# Side-chain requirements of a nanobody designed against LURP-one-related 7

The target was Protein LURP-one-related 7 from *Arabidopsis thaliana*. Its binding site combined strands, loops and helical segments, with hydrophobic side chains set among lysines and arginines.

Target sequence: MADSETPYHPDPEDLRRIPVDLFASKKLPGLSSGDLGFADSSEHLVFILRKSSSSLKSLLDSSGVPLFSISRLHNGVWELHKGDVEKRKDLVLTVKRTSKRFSKTESEVSFAGESSENLVIKGVPFQKSCTIYSQDSIVAQTSLMYKLRQIYVGRSKFRLTIFPGSIDHSLVVAMVAIFLQG

Starting nanobody: ELQLVESGGGLVQAGGSLTVSCAASGFTFDDYAMGWSRQAPGKERELVAGITSGGSTYYADTVKGRFTISRDNAKNTLYLQMNSLKPEDTAMYYCAADTYFGEYWSDFDYWGQGTQVTVSG

The predicted pose of the binder on its target:
Amino acid sequence: MADSETPYHPDPEDLRRIPVDLFASKKLPGLSSGDLGFADSSEHLVFILRKSSSSLKSLLDSSGVPLFSISRLHNGVWELHKGDVEKRKDLVLTVKRTSKRFSKTESEVSFAGESSENLVIKGVPFQKSCTIYSQDSIVAQTSLMYKLRQIYVGRSKFRLTIFPGSIDHSLVVAMVAIFLQG
Amino acid sequence: ELQLVESGGGLVQAGGSLTVSCAASGFTFDDYAMGWSRQAPGKERELVAGITSGGSTYYADTVKGRFTISRDNAKNTLYLQMNSLKPEDTAMYYCAADTYFGEYWSDFDYWGQGTQVTVSG
Repeated sequence: MADSETPYHPDPEDLRRIPVDLFASKKLPGLSSGDLGFADSSEHLVFILRKSSSSLKSLLDSSGVPLFSISRLHNGVWELHKGDVEKRKDLVLTVKRTSKRFSKTESEVSFAGESSENLVIKGVPFQKSCTIYSQDSIVAQTSLMYKLRQIYVGRSKFRLTIFPGSIDHSLVVAMVAIFLQG
Repeated sequence: ELQLVESGGGLVQAGGSLTVSCAASGFTFDDYAMGWSRQAPGKERELVAGITSGGSTYYADTVKGRFTISRDNAKNTLYLQMNSLKPEDTAMYYCAADTYFGEYWSDFDYWGQGTQVTVSG
């Protein structure tokens, strides 16, 4: 068997260019009551969503360190700031609903600073349905774990698939959290 | 302690209208996704309509276009306006609340006691 360039060992970069799945659930090892966890396929926590008040939530890393604060403004615009909910720092992005018709919702993500690229989120928030687009490309998409794994359905609420690209996974998780609440 | 109390049920003729409401107390109403489920005798509970904390709505296909869910966060009250009622809409209607996205689409954390809606004709 060849050591490095056989048909049995594809280029490692090809293997690393596959989508990443995160699994959202209220019941995961190490997760505090009241939190929503995002875990990898081995049920290891990657991100934690924690409510701080009626209009403020935190996205935390697996160690509980605050990454972002999520706040809802008057008139339904959402803001994402770096850092602790108690001392919000740099504005990272805003999310504004641009269309709402019965169950279907569309929102626009606008990044702070000099970026001109906006993202579009479409779906049915109440059904945990959410797809994030960068122009014509899909950045991330949710799907219901129950429909994909009926025999082995655990306590996971939904799967979030993040496609290869330049957008930080913590930002994707924050955008999904905002959309599914609003 | 969290409480959900439904009201406004009753007897109505086919083709009529009725509004049921749900008074919520003991929690920060604005933070919760809310929903209406119904259960007819001998049938499984069915999610009829839902509304997120941000106001996005969901309707079952069987009621789309006839029912309207709404919330008044200042009064901590959830509403279901039911128009063009059919005998098939006869059921106990339950108010429900969910702190996050639920395990199933109909798996709410909290439920009320229900209010009966009976459609004759």

Both chains are numbered sequentially, without an antibody numbering scheme. All structures and outcomes here were predicted by a model; none was measured.

Initially, the binder's third complementarity-determining region (CDR3) placed Tyr100 against target Leu36 and Leu49, and Phe101 against target Leu36, Phe158 and Leu180. CDR2 met the target's C-terminus, while CDR1 lay beside target Lys51. Each round was compared with the parent, the best design up to that point.

## 1. Gly54Leu, Phe101Gln and Gly102Glu

Gly54Leu in CDR2, with Phe101Gln and Gly102Glu in CDR3, lowered predicted affinity. In the parent, Gly54 had hydrogen-bonded through its backbone to target Arg97 and Gln181, and Phe101 had occupied a hydrophobic patch. The variant could not be placed reliably. Crowding at the glycine positions or loss of the aromatic ring could each have been responsible.

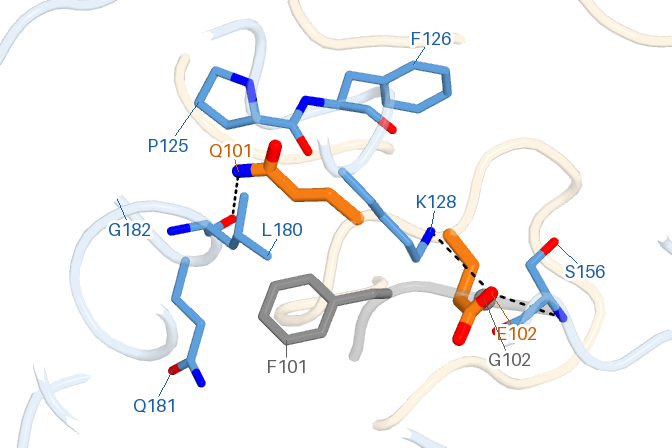
Phe101Gln and Gly102Glu near target Phe126, Lys128 and Leu180, with old side chains gray, new ones orange and target residues blue. These views use one predicted model apiece and draw its polar contacts as dashes; the text follows the consensus of the predictions, so the two can differ.

## 2. Asp31Ser

Asp31Ser in CDR1 left predicted affinity about the same and was not retained. The aspartate had touched target Ser54 and formed a salt bridge with target Lys51. Serine cannot supply that charge, suggesting that the bridge mattered little, although the variant's binding geometry was uncertain.

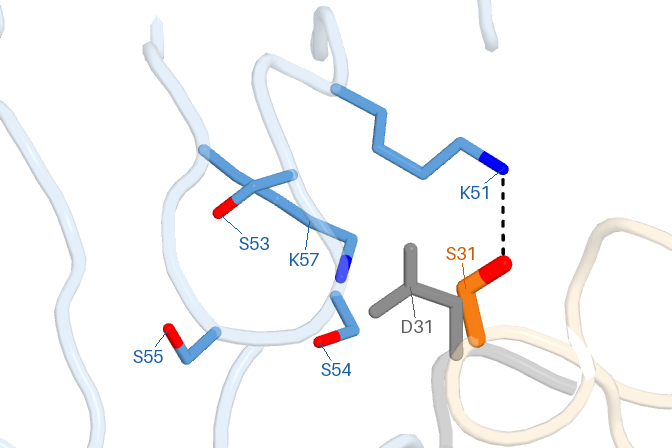
Asp31Ser beside target Lys51 and Ser54.

## 3. Thr99Glu, Glu103Ser and Tyr104Glu

With Thr99Glu, Glu103Ser and Tyr104Glu in CDR3, predicted affinity rose sharply, and this design became the parent. Position 99 gave up a hydrogen bond to target Lys26 and lay loosely near target Lys51 and Lys57. Binder residue 103 remained peripheral, and 104 lost its contact with target Tyr146. An acid near those lysines may have helped, but the contacts did not explain so large a gain.

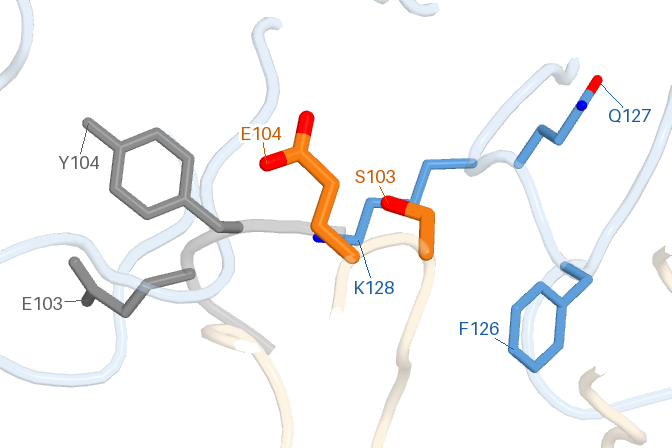
Glu103Ser and Tyr104Glu near target Phe126, Gln127 and Lys128, with the old binder superimposed on the new pose.

## 4. Ser103Glu and Trp105Ser

The CDR3 pair Ser103Glu and Trp105Ser made no appreciable difference to predicted affinity. The glutamate formed salt bridges with target Lys128 and Lys157, while neither residue at binder position 105 engaged the target consistently. Exposed charge pairs often barely repay the cost of shedding water, which may have applied here.

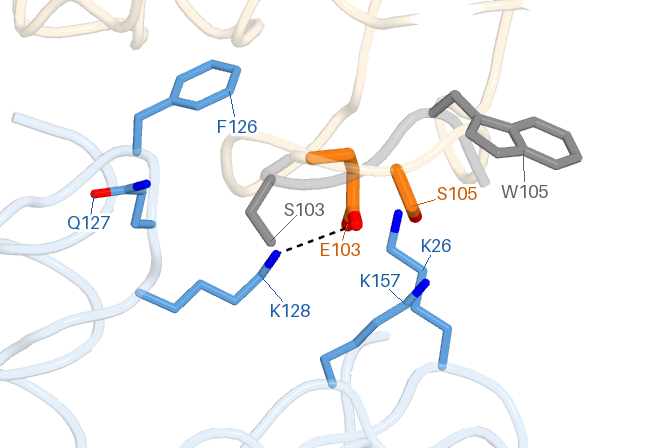
Ser103Glu and Trp105Ser with target Lys128 and Lys157.

## 5. Ser53Glu, Ser103Leu and Trp105Ser

When Ser53Glu in CDR2 accompanied Ser103Leu and Trp105Ser, predicted affinity held steady and the parent stayed. Binder Glu53 preserved a backbone hydrogen bond to target Arg72 but formed no salt bridge. The leucine rested against target Lys128 and Lys157, a gain perhaps offset by the lost bond between binder Gly54 and target Arg97.

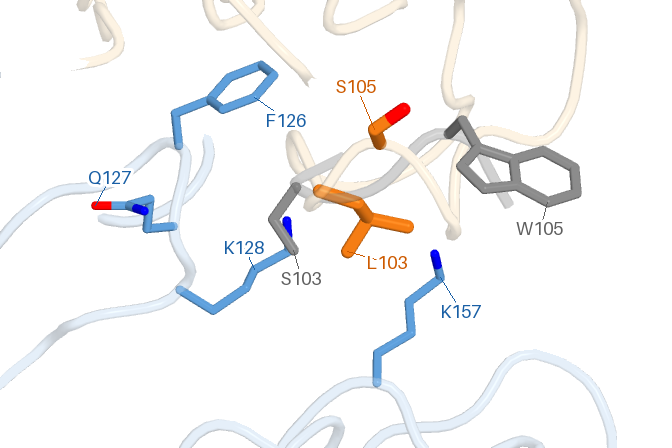
Ser103Leu and Trp105Ser near target Phe126, Lys128 and Lys157.

## 6. Glu104Tyr

The reversion Glu104Tyr raised predicted affinity and was carried forward. Whereas the glutamate had found no lasting partner, the tyrosine lay against target Gln127 and Tyr146. This single substitution isolated the benefit, which probably came from the ring covering that surface. It also suggested that round 3 had succeeded despite removing this tyrosine.

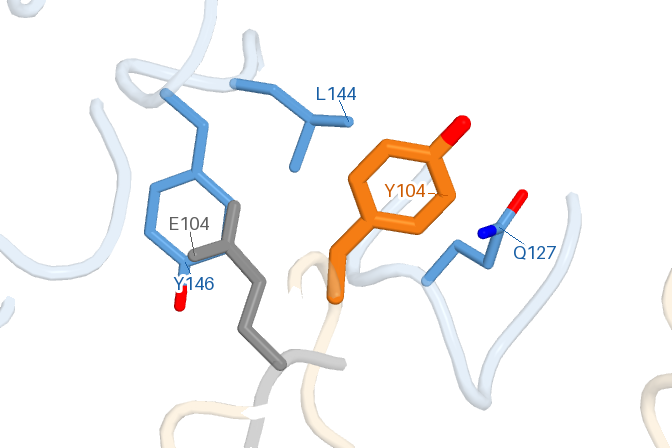
Glu104Tyr beside target Gln127, Leu144 and Tyr146.

## 7. Ser53Trp, Tyr59Ser and Gly102Glu

After Ser53Trp and Tyr59Ser in CDR2 and Gly102Glu in CDR3, predicted affinity fell steeply, and no dependable complex emerged. Binder Ser53 had hydrogen-bonded to target Arg72 and Gln181, where tryptophan may have been too bulky; the other two residues had only grazed the target. Gly102Glu also featured in the decline of round 1, making it suspect, though it was never tested alone.

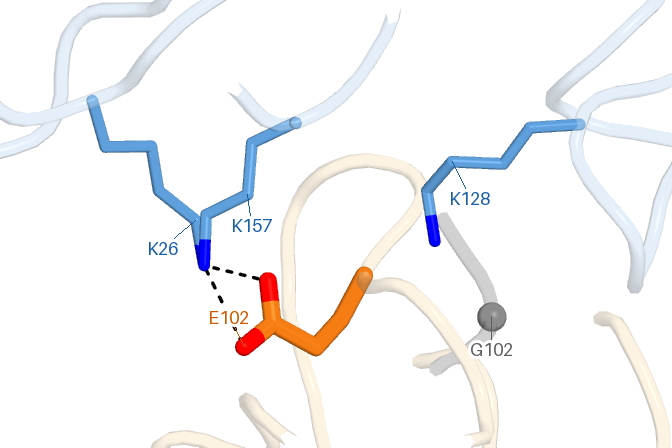
Gly102Glu near target Lys26, Lys128 and Lys157, with the old binder overlaid on the new pose.

## 8. Ser53Glu, Glu99Gln, Ser103Glu, Trp105Ser and Ser106Gly

Together, Ser53Glu, Glu99Gln, Ser103Glu, Trp105Ser and Ser106Gly raised predicted affinity, giving a new parent. Binder Glu53 now formed salt bridges with target Lys57 and Arg72 and touched target Trp78, while binder Glu103 paired with target Lys128. Position 99 exchanged its salt bridge to target Lys51 for a backbone hydrogen bond, 105 moved from target Tyr146 to Arg155, and 106 stayed out of contact.

Better charge matching was a plausible cause. However, both glutamates and Ser105 had appeared in neutral rounds, so any benefit from them seemed to depend on the surrounding sequence.

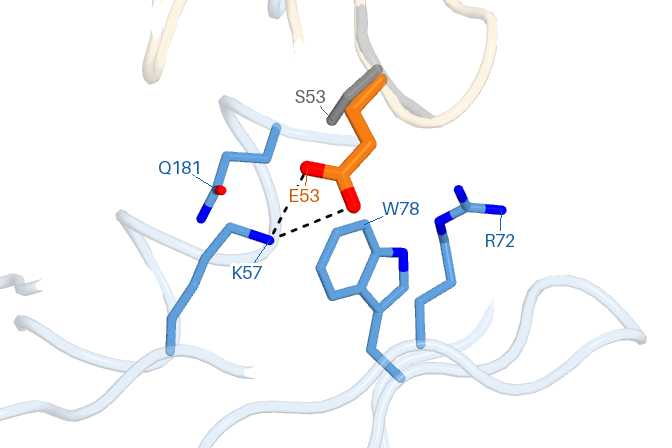
Ser53Glu among target Lys57, Arg72, Trp78 and Gln181.

## 9. Tyr104Trp and Ser105Pro

Tyr104Trp and Ser105Pro in CDR3 brought a fall in predicted affinity. The tryptophan still met target Tyr146 but no longer Gln150, and the proline lost serine's contact with target Arg155. Further away, the salt bridge from binder Glu53 to target Arg72 disappeared. Proline may have constrained the loop unfavorably, but its effect could not be separated from tryptophan's.

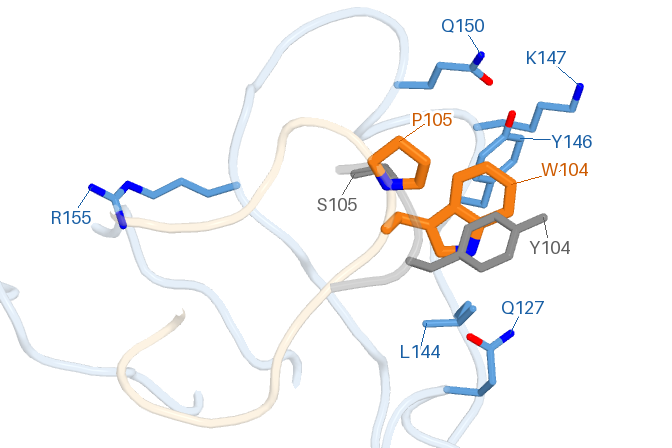
Tyr104Trp and Ser105Pro with target Tyr146, Gln150 and Arg155.

## 10. Ser56Asn and Tyr100Trp

With Ser56Asn in CDR2 and Tyr100Trp in CDR3, predicted affinity was essentially unchanged. The tyrosine had hydrogen-bonded to the target backbone at Gly34, Leu49 and Lys51. Tryptophan kept only the Gly34 bond but reached target Lys26, Arg50 and Lys57. Position 56 switched a hydrogen bond from target Arg97 to Thr105. These exchanges may have balanced out.

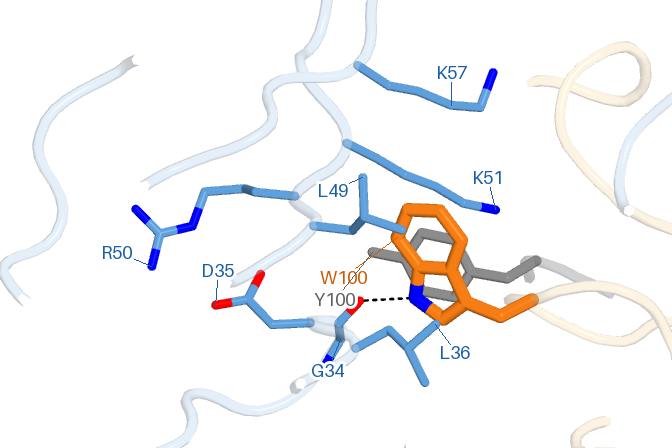
Tyr100Trp against target Gly34, Leu36, Leu49 and Lys51.

## 11. Tyr100Trp and Glu103Tyr

Pairing Tyr100Trp with Glu103Tyr lowered predicted affinity, so the round 8 design remained the parent. The tryptophan made the same contacts as in round 10, while position 103 traded its salt bridge with target Lys128 for hydrogen bonds to target Lys26 and Ser156. This pointed tentatively to binder Tyr103. Its bulk may have mattered, since uncharged serine and leucine had been tolerated there.

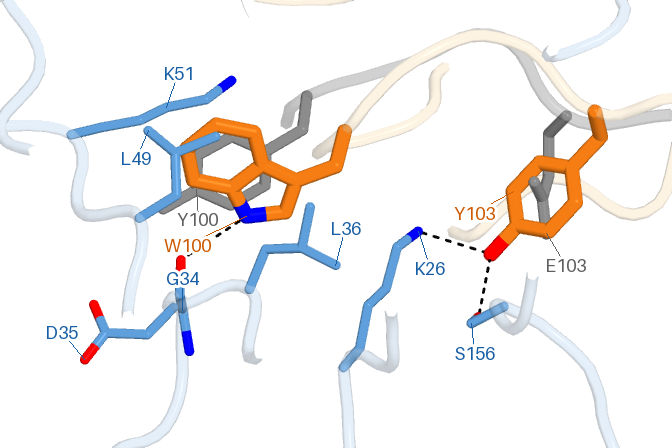
Tyr100Trp and Glu103Tyr with target Lys26, Leu36, Leu49 and Ser156.

## 12. Phe27Arg and Tyr100Trp

Phe27Arg in CDR1, combined with Tyr100Trp, produced a slight rise in predicted affinity, and both were kept. Position 27 lay outside the interface before and after. The tryptophan covered target Leu36, Leu49 and neighboring basic residues, and binder Asp31 regained its salt bridge to target Lys51. A broad indole ring could suit this mix of leucines and long basic side chains, although its contribution was not isolated.

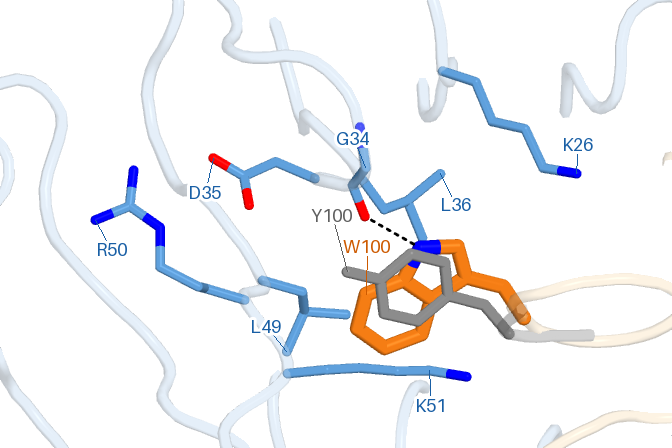
Tyr100Trp beside target Leu36, Leu49, Arg50 and Lys51.

## 13. Arg27Phe and Ala33Ser

Following Arg27Phe and Ala33Ser in CDR1, predicted affinity stayed level, and neither was adopted. Position 27 still had no regular partner, and serine, like alanine, only brushed target Phe126. The arginine therefore seemed unnecessary for the preceding gain.

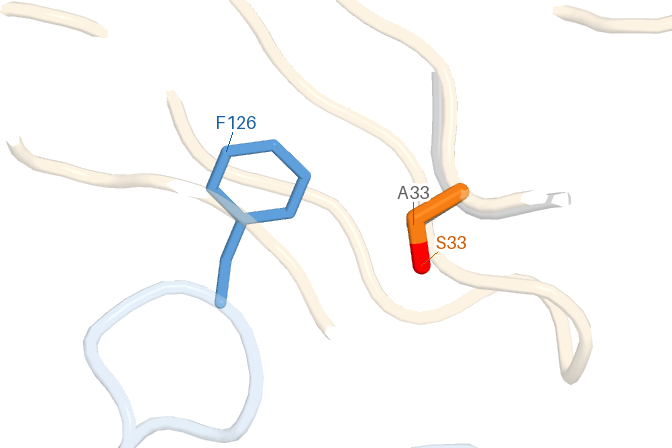
Ala33Ser near target Phe126.

## 14. Gly35Ala, Glu103Thr and Tyr104Trp

Gly35Ala in CDR1, with Glu103Thr and Tyr104Trp, lowered predicted affinity slightly. The added methyl group met target Phe126, position 103 remained marginal, and the tryptophan extended beyond target Gln127 to Leu144 and Tyr146. Meanwhile, CDR2 lost backbone hydrogen bonds to target Arg97 and Ser103, which may have outweighed the extra packing.

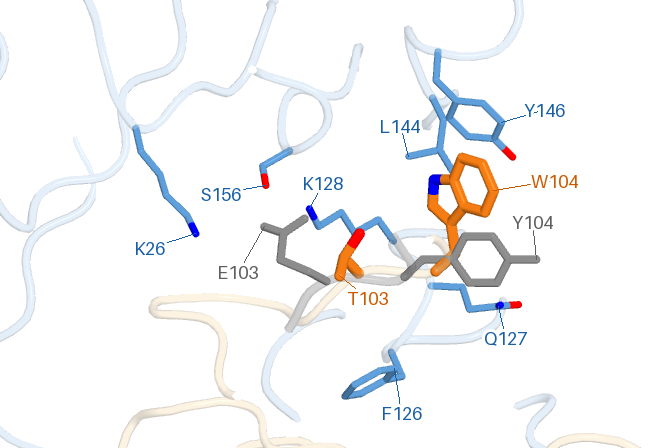
Tyr104Trp and Glu103Thr with target Gln127, Lys128, Leu144 and Tyr146.

## 15. Gly35Ser and Tyr104Trp

Gly35Ser and Tyr104Trp scarcely moved predicted affinity. The serine made only glancing contact with target Phe126, while the ring at 104 left target Gln127 for Leu144, Lys147 and Ile151. That alternative surface apparently offered no net advantage.

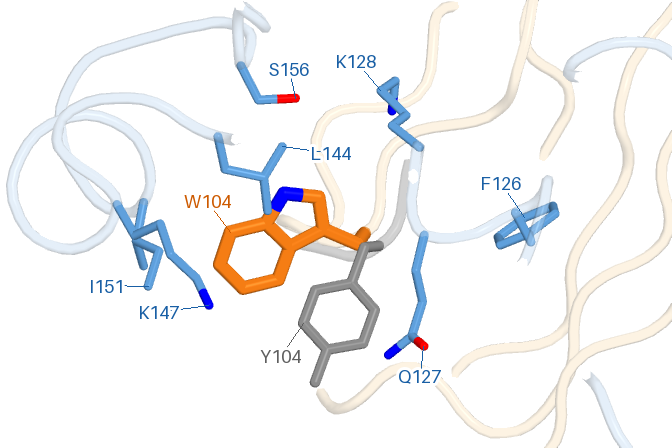
Tyr104Trp near target Leu144, Lys147 and Ile151.

## 16. Asp31Glu, Gly35Ala and Tyr104Trp

The variant carrying Asp31Glu, Gly35Ala and Tyr104Trp roughly matched the parent in predicted affinity and did not replace it. The longer acid lost the salt bridge to target Lys51 but bonded to the backbone of target Ser54, and the alanine hardly reached target Phe126. Tryptophan now lay among target Lys26, Leu36, Lys128 and Phe158. Its shifting location across rounds suggested that it had no single preferred seat.

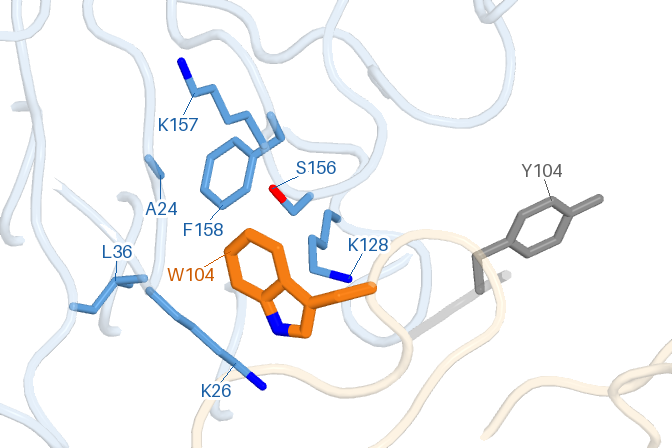
Tyr104Trp among target Lys26, Leu36, Lys128 and Phe158, with the old binder superimposed on the new pose.

## 17. Arg27Phe and Ser56Thr

With Arg27Phe and Ser56Thr, predicted affinity rose slightly, and the variant became the parent. Threonine kept serine's hydrogen bond to the backbone of target Gly182 and added one to target Arg97, while losing contact with target Pro125. Position 27 stayed clear of the target. The branched threonine may have steadied CDR2, though either substitution could have contributed.

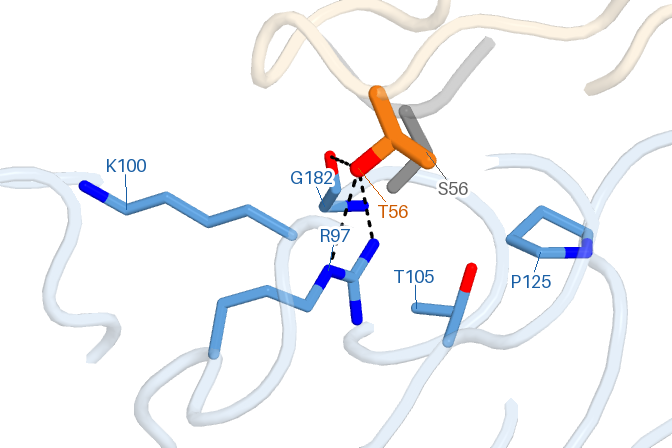
Ser56Thr with target Arg97, Pro125 and Gly182.

## 18. Thr56Ser and Ala97Arg

Thr56Ser, together with Ala97Arg in CDR3, left predicted affinity much as it was. The serine bonded to target Thr105 instead of Arg97 and still held target Gly182. Binder position 97 made no persistent contact with either side chain. Any preference for threonine at 56 thus appeared small.

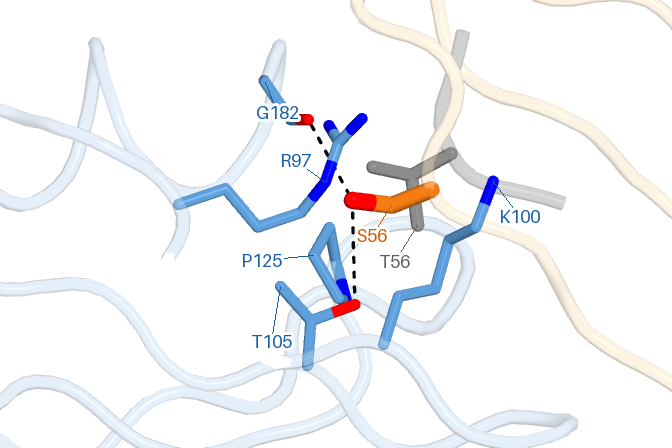
Thr56Ser with target Arg97, Thr105 and Gly182.

## The resulting design and the target's preferences

The best design came from round 17, with a confidently modelled interface and predicted affinity far above the start. Its net substitutions were Ser53Glu, Ser56Thr, Thr99Gln, Tyr100Trp, Trp105Ser and Ser106Gly.

Final nanobody: ELQLVESGGGLVQAGGSLTVSCAASGFTFDDYAMGWSRQAPGKERELVAGITEGGTTYYADTVKGRFTISRDNAKNTLYLQMNSLKPEDTAMYYCAADQWFGEYSGDFDYWGQGTQVTVSG

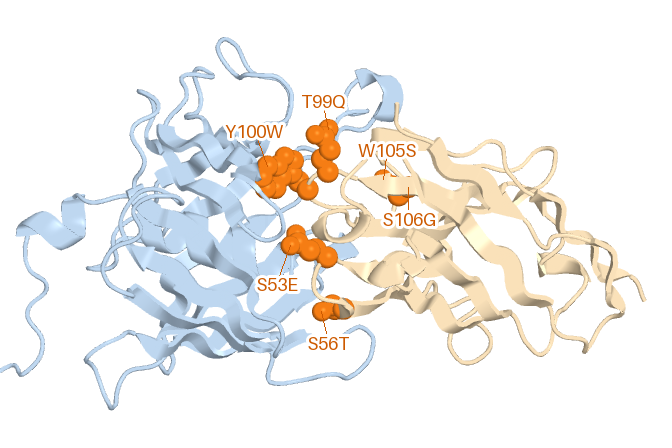
The final complex, with the target pale blue, the binder pale orange and side chains that differ from the start as orange spheres.

The predictions favored an aromatic core in CDR3: tryptophan or tyrosine at 100 over target Leu36 and Leu49, phenylalanine at 101 against target Phe158 and Leu180, and tyrosine at 104 beside target Gln127 and Tyr146. Only the last was supported by a single substitution. Binder Tyr58 and Phe108, never varied, added contacts with target Phe126.

Around that core, the favored designs matched basic residues with acids. Binder Glu53 paired with target Lys57 and Arg72, and the unvaried binder Asp98 and Asp109 with target Lys26, whereas charge at binder positions 31 and 103 seemed less important. CDR2 held the target's C-terminal backbone through Thr52, Gly54 and a small hydroxyl-bearing residue at 56.

The predictions disfavored combinations that put bulky hydrophobic residues at binder positions 53 or 54, glutamine at 101, glutamate at 102, tyrosine at 103 or proline at 105, although none was tested alone. No variant with tryptophan at 104 improved on its parent, even when the larger ring touched more of the target.